Engineer: How does a binder cover exposed hydrophobic side chains while accommodating the carboxylates around them? That is the problem at this site on a Streptomyces acyl carrier protein.

The target is: MLVSYQTLAGYVSYHFGIEAETLRPDLTFEDLEMDSLALMELVVVIESETGIQIPDDAGEIGPHTTLAEAAAAVSRIAECAAR

The starting minibinder is: SELIEALQKRGQEIYQDYQFLKTIKKEFAKTEEEEKIIDEMIEVLVEEFEEVMKMYQEAKEEEKRRRERRRKGGEGGEENQ

Analyst: Its first two helices face target Leu37, Met40 and Val44, which lie among the acidic Asp35, Glu41, Glu47 and Asp56. Every structure and outcome here is computed, not measured.

Engineer: Take the binder substitutions L7M, G11A and K22R, in helix 1. Leu7 and Gly11 graze target Leu37, and Lys22 forms a salt bridge with target Glu47.

Analyst: The design ranks lower than the start. Arg22 keeps the bridge and reaches target Gln53, but Met7 and the unchanged Phe49 lose target Leu37, which Ala11 only grazes. Poorer coverage of that leucine may be the cost.

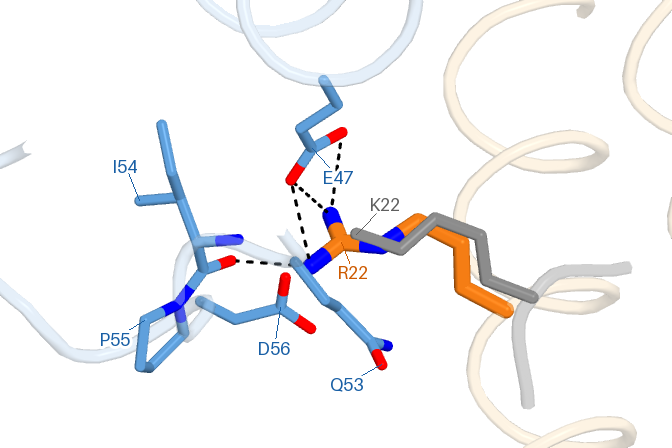
K22R near target Glu47 and Gln53, with the old side chain gray, the new one orange and target residues blue. Each close-up shows one of several predicted models, with close polar atoms joined by dashes; the description keeps to bonds found in a majority of the models.

Engineer: What about Y18E, Q19V and Y56V? Tyr18 lies against target Val44 and hydrogen-bonds to Glu47, Gln19 touches target Asp56, and Tyr56 contacts target Asp35 and Leu37.

Analyst: It underperforms badly in silico, with no reliable placement on the target. Glu18 might repel target Glu47, but there are no trustworthy contacts to check.

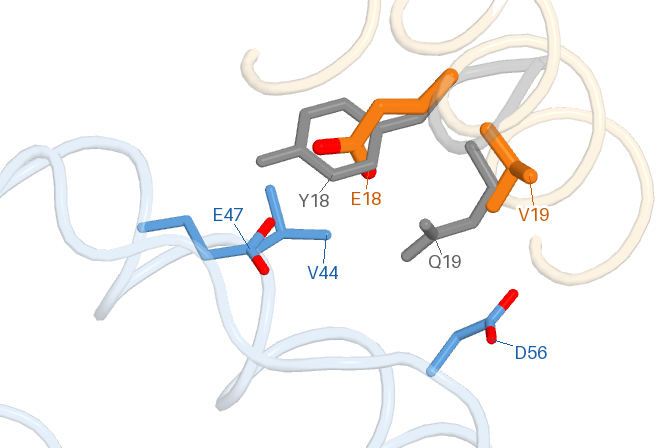
Y18E and Q19V laid onto the earlier pose, beside target Val44, Glu47 and Asp56.

Engineer: And E50S, M53V and Y56H, in helix 2? Glu50 brushes target His15 and Glu41, Met53 covers target Leu37, Ala38 and Glu41, and Tyr56 hydrogen-bonds to target Asp35.

Analyst: This ranks higher and becomes the running best. Val53 retains target Leu37 and Glu41, His56 keeps only Leu37, and binder Gln8 gains a hydrogen bond to target Ser36. Ser50 removes a negative charge near target Glu41, which may help, though no substitution is isolated.

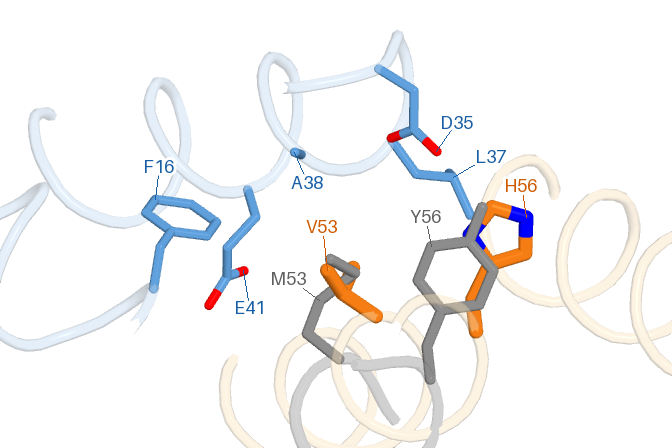
M53V and Y56H with target Asp35, Leu37, Ala38 and Glu41.

Engineer: On that background, consider V46R and F49M. Val46 touches target Val44, while Phe49 spans target Leu37, Met40, Glu41 and Val44.

Analyst: The design outperforms the running best in silico, so both carry forward. Arg46 meets target Val44 and Ser48, and Met49 holds target Leu37, Met40 and Glu41. Binder Gln12 gains target Met40, while Gln8 leaves target Leu37. Flexible side chains may fit this helical surface better together.

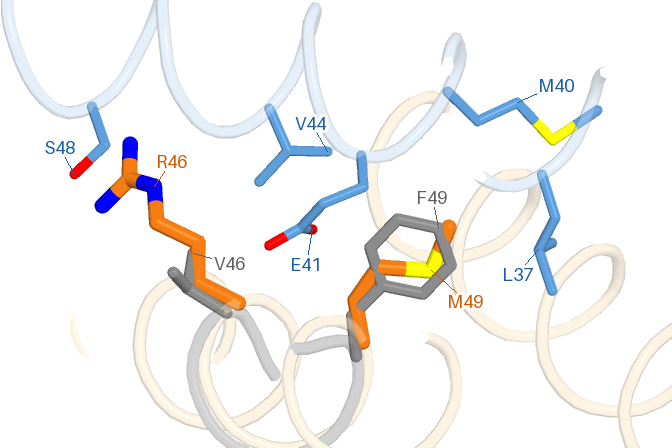
V46R and F49M with target Leu37, Met40, Glu41, Val44 and Ser48.

Engineer: How do Y15V and S50Y fare? Tyr15 rests on target Met40 and Val44, and Ser50 skims target Glu41.

Analyst: They are expected to reduce affinity sharply. Val15 reaches only target Met40, and Tyr50 hardly engages, although Arg46 gains a hydrogen bond to target Ser48. Valine is probably too short to cover the patch as the ring does.

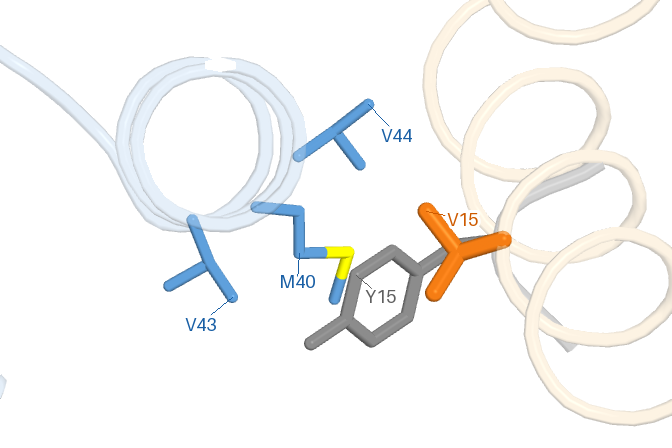
Y15V beside target Met40, Val43 and Val44.

Engineer: Consider K22R, Q57L and K60I. Lys22 pairs with target Glu47, Gln57 grazes target Phe16 and Ala38, and Lys60 pairs with target Asp35.

Analyst: That design ranks far lower. Arg22 preserves its salt bridge, but Ile60 cannot form one, and Leu57 only brushes target Phe16. Leaving target Asp35 without its charged partner plausibly contributes.

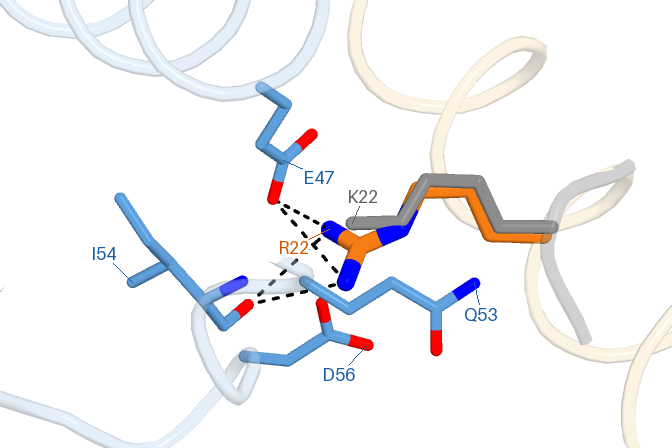
K22R beside target Glu47, Gln53, Ile54 and Asp56.

Engineer: What of Y18I, Q19A and R46K? Tyr18 contacts target Val44 and Glu47, Gln19 meets target Asp56, and Arg46 lies along target Val44 and Ser48.

Analyst: It underperforms by a wide margin in silico. Ile18 loses target Glu47 and scarcely reaches Val44, Lys46 loses target Ser48, and Ala19 still meets target Asp56. Losing tyrosine's combination of packing and hydrogen bonding is a likely factor.

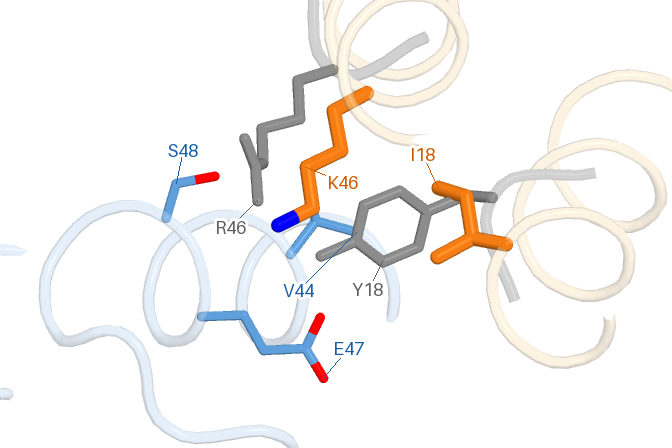
Y18I and R46K with target Val44, Glu47 and Ser48.

Engineer: And R46M with M49L? Arg46 touches target Val44 and Ser48, and Met49 covers target Leu37, Met40 and Glu41.

Analyst: The pair ranks lower. Met46 keeps the same partners, and Ser50 gains a hydrogen bond to target Glu41. Leu49, however, sits on target Glu41 and Val44, leaving Leu37 and Met40. Its branched shape may suit this spot less well.

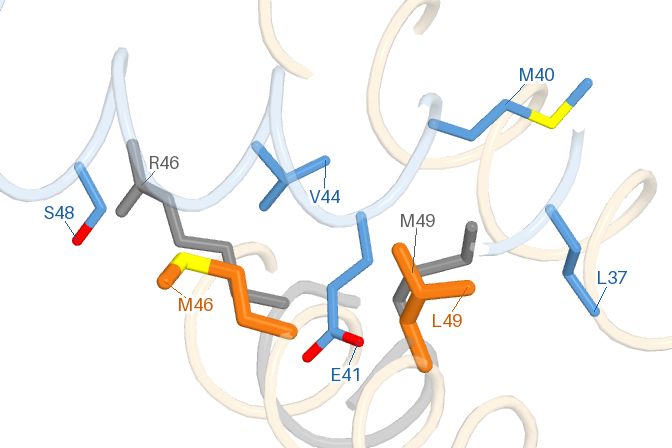
R46M and M49L with target Leu37, Met40, Glu41, Val44 and Ser48.

Engineer: Take Q12R, Y15S and S50I. Gln12 touches target Met40, Tyr15 covers target Met40 and Val44, and Ser50 skims target Glu41.

Analyst: A large reduction in affinity is expected. All three new residues make only glancing contact, and binder Met49 loses target Leu37 and Met40. Removing the ring may loosen neighbouring hydrophobic packing too.

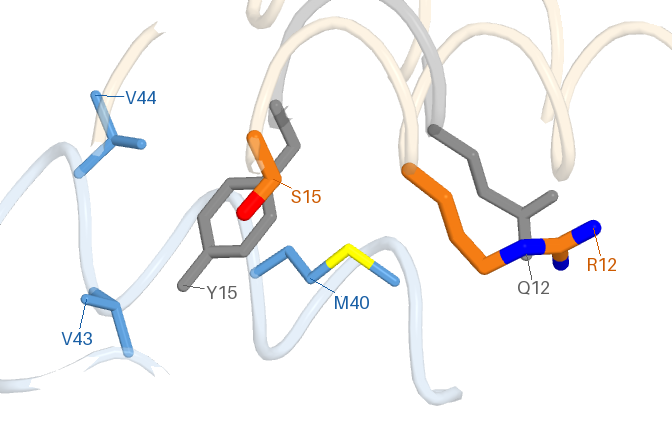
Q12R and Y15S near target Met40, Val43 and Val44.

Engineer: What happens with Q19K, K22L and R46I? Gln19 meets target Asp56, Lys22 bridges to target Glu47, and Arg46 contacts target Val44 and Ser48.

Analyst: It ranks about level, so the running best stays. Leu22 gives up the bridge, but Lys19 pairs with target Glu47 and Asp56 and hydrogen-bonds to the backbone of target Ile54. Tyr15 gains a hydrogen bond to target Asp56, and Ile46 keeps target Val44. The relocated positive charge seems to compensate.

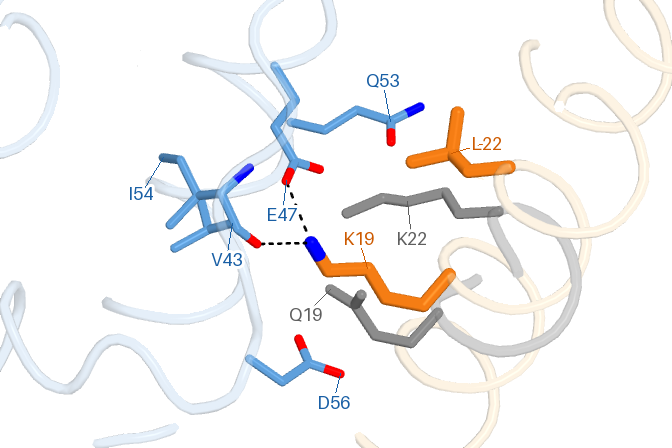
Q19K and K22L with target Glu47, Gln53, Ile54 and Asp56.

Engineer: How about Y15G, K22H and R46F? Tyr15 and Arg46 both touch target Val44, and Lys22 pairs with target Glu47.

Analyst: This ranks much lower, and its binding geometry is uncertain. Glycine removes the ring and tends to destabilize helices, while histidine is mostly uncharged, so either could contribute.

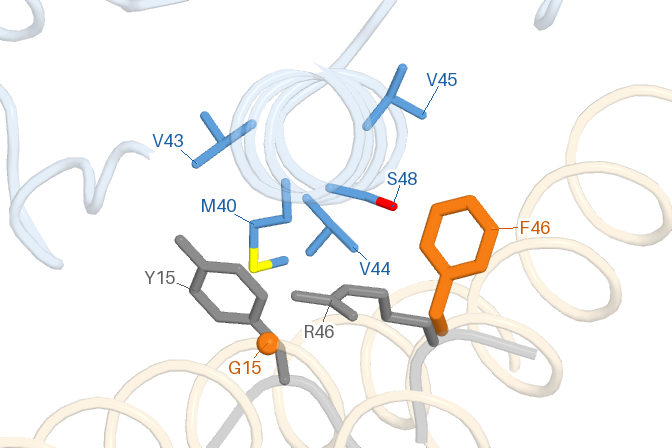
Y15G and R46F with target Met40, Val44 and Ser48.

Engineer: Consider Y18H, S50E and Q57I. Tyr18 engages target Val44 and Glu47, Ser50 skims target Glu41, and Gln57 grazes target Phe16 and Ala38.

Analyst: In silico, it underperforms heavily. His18 keeps target Val44 but loses Glu47, and binder Gln19 leaves target Asp56. Histidine may lack the reach, and Glu50 returns a negative charge to the vicinity of target Glu41.

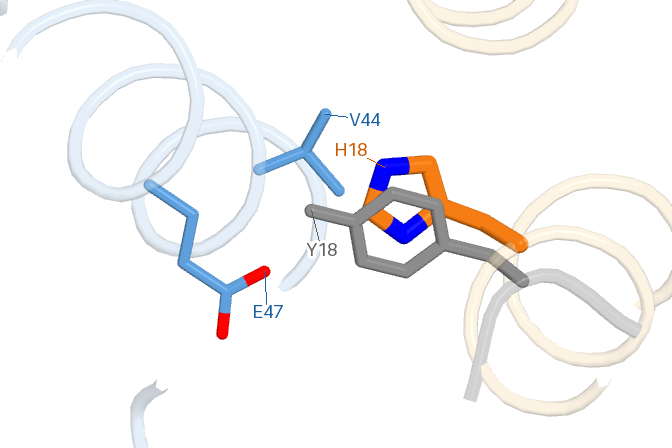
Y18H beside target Val44 and Glu47.

Engineer: And Q8M, Y18V and Q57V? Gln8 hydrogen-bonds to target Ser36 and Tyr18 to target Glu47, while Gln57 brushes target Phe16 and Ala38.

Analyst: These are expected to reduce affinity greatly. Met8 settles on target Leu37, Val18 touches target Val44, and Val57 has no lasting contact. A new hydrogen bond from Ser50 to target Glu41 apparently cannot offset those lost.

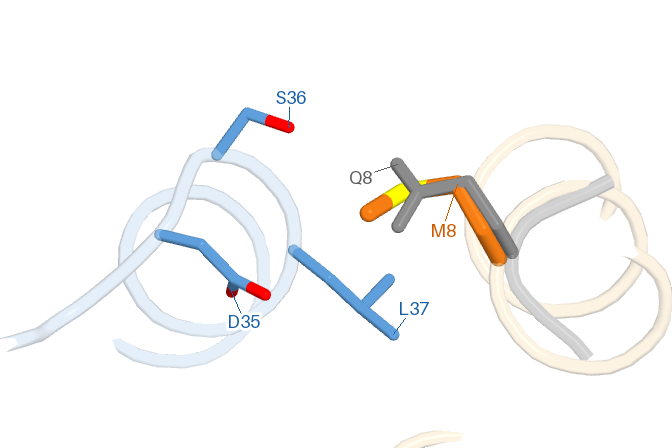
Q8M near target Asp35, Ser36 and Leu37.

Engineer: What about Q8E and S50T? Gln8 bonds to target Ser36, and Ser50 lightly touches target Glu41.

Analyst: The design ranks lower. Thr50 hydrogen-bonds to target Glu41, while Glu8 trades target Ser36 for packing against Leu37. The lost bond, or another carboxylate facing an acidic surface, may explain it.

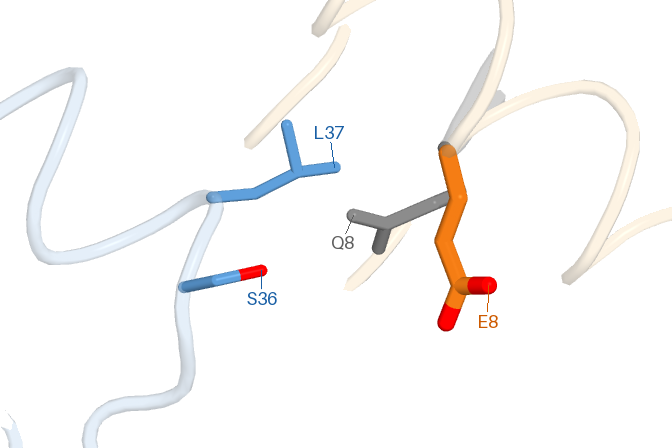
Q8E beside target Ser36 and Leu37.

Engineer: Take Y18F, Q57M and K60N. Tyr18 hydrogen-bonds to target Glu47, Gln57 grazes target Phe16 and Ala38, and Lys60 bridges to target Asp35.

Analyst: It ranks far below the running best. Phe18 still lies against target Val44 and Glu47, and Met57 rests on target Phe16, but the hydroxyl's bond and the salt bridge are gone. Those polar contacts probably matter, though their shares cannot be separated.

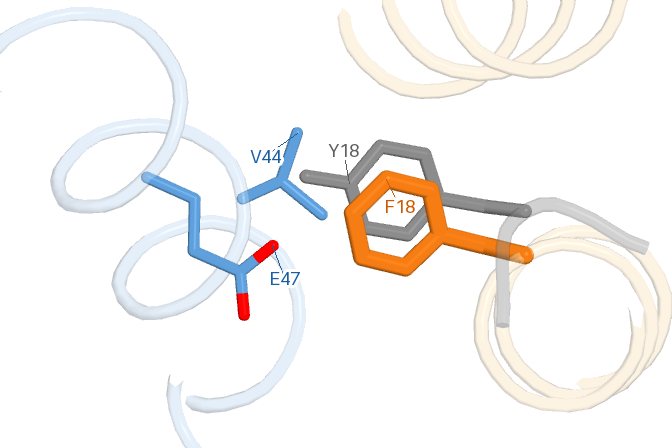
Y18F with target Val44 and Glu47.

Engineer: How do Y15K, R46Q and K60E fare? Tyr15 covers target Met40 and Val44, Arg46 meets target Val44 and Ser48, and Lys60 pairs with target Asp35.

Analyst: They underperform severely in silico. Lys15 keeps only target Met40, Gln46 keeps only target Val44, and Met49 again loses target Leu37 and Met40. Glu60 sits close to target Asp35, so repulsion likely compounds the poorer packing.

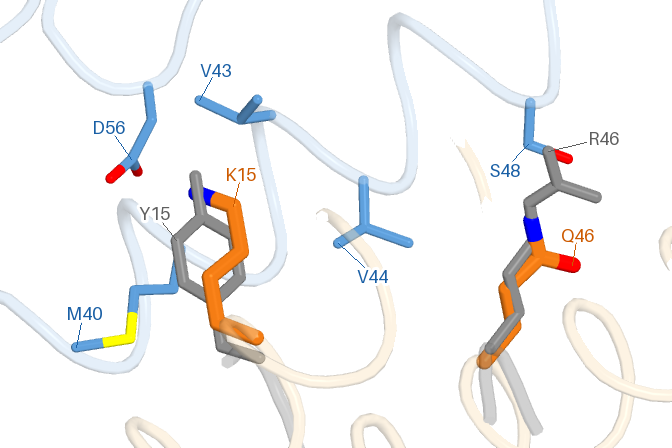
Y15K and R46Q with target Met40, Val44 and Ser48.

Engineer: And Y18K, Q19M and S50D? Tyr18 contacts target Val44 and Glu47, Gln19 touches target Asp56, and Ser50 skims target Glu41.

Analyst: The design ranks far lower, without a dependable binding arrangement. Losing the ring and adding an acid near target Glu41 are possible causes, but contacts cannot settle it.

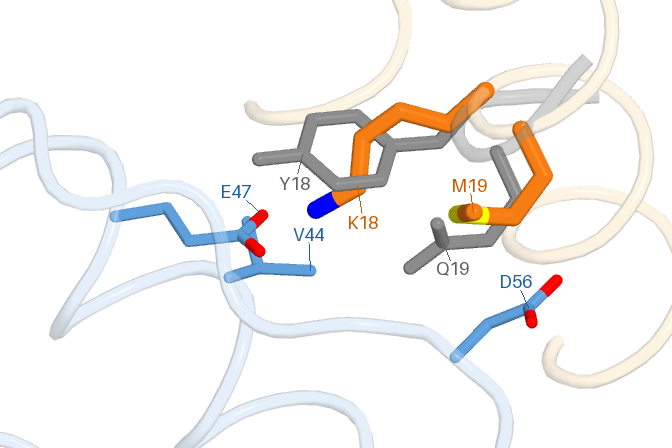
Y18K and Q19M laid onto the earlier pose, near target Val44, Glu47 and Asp56.

Engineer: Consider M49K, V53A and K60R. Met49 and Val53 share target Leu37 and Glu41, Met49 also covers target Met40, and Lys60 pairs with target Asp35.

Analyst: Expect a steep reduction in predicted affinity. Arg60 preserves the bridge, but Ala53 hardly reaches its partners. Lys49 keeps target Met40 and Glu41 and hydrogen-bonds to the backbone of target Leu37. That leucine's side chain probably loses hydrophobic cover.

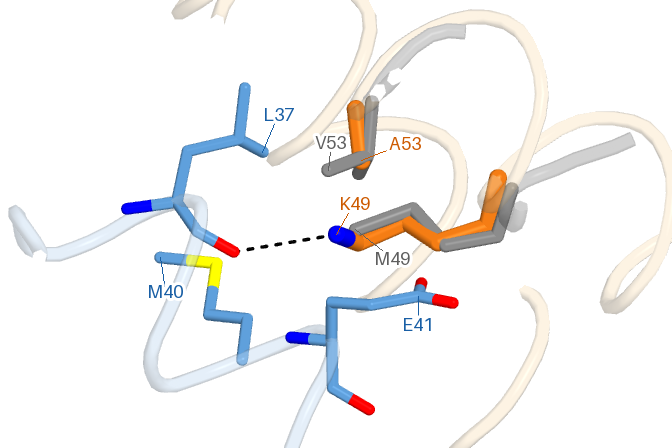
M49K and V53A with target Leu37, Met40 and Glu41.

Engineer: What about V53A with Q57N? Val53 touches target Leu37 and Glu41, and Gln57 brushes target Phe16 and Ala38.

Analyst: It underperforms in silico. Ala53 retains target Glu41 but loses Leu37, and Asn57 only grazes target Phe16. Alanine again appears too small to cover the leucine.

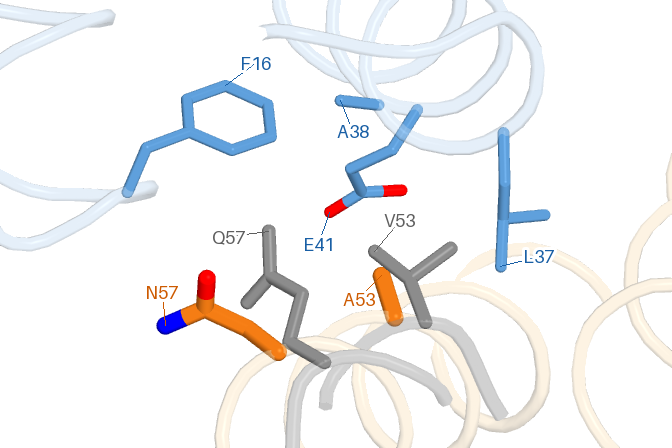
V53A and Q57N with target Phe16, Leu37, Ala38 and Glu41.

Engineer: Which design is best overall?

Analyst: The one carrying E50S, M53V, Y56H, V46R and F49M. It ranks higher than the start, and its interface is confidently predicted.

Its sequence is: SELIEALQKRGQEIYQDYQFLKTIKKEFAKTEEEEKIIDEMIEVLREEMSEVVKMHQEAKEEEKRRRERRRKGGEGGEENQ

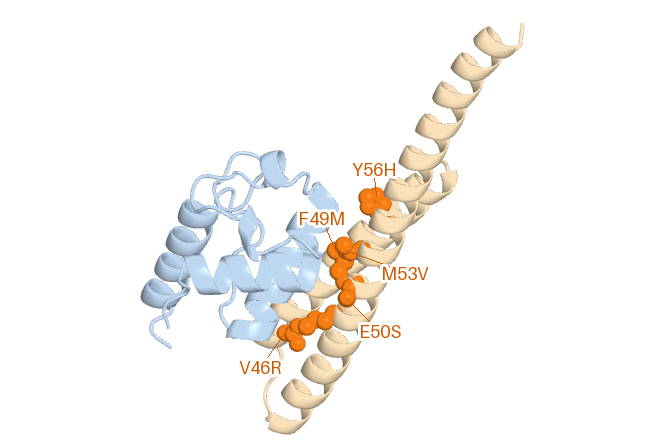
The final complex, with the target pale blue, the binder pale orange and side chains that differ from the start as orange spheres.

Engineer: What does this target want from a binder?

Analyst: The predictions favor a covered hydrophobic centre with polar partners around it, although grouped substitutions leave individual roles inferred. Binder Tyr15 covers target Met40 and Val44, and Tyr18 offers a ring to target Val44 and a hydroxyl to Glu47. Every design replacing either tyrosine ranks far lower. Flexible Met49 and compact, nonpolar Val53 cover target Leu37, while position 46 packs against target Val44, apparently without requiring arginine.

At the edges, they favor a neutral hydrogen-bonding residue at binder position 8, a small neutral one at 50, a positive charge at 60 for target Asp35, and lysine at 22, or perhaps 19, for target Glu47. They disfavor placing acids near the target's carboxylates, shrinking position 53 to alanine, and giving up polar contacts merely for more hydrophobic surface.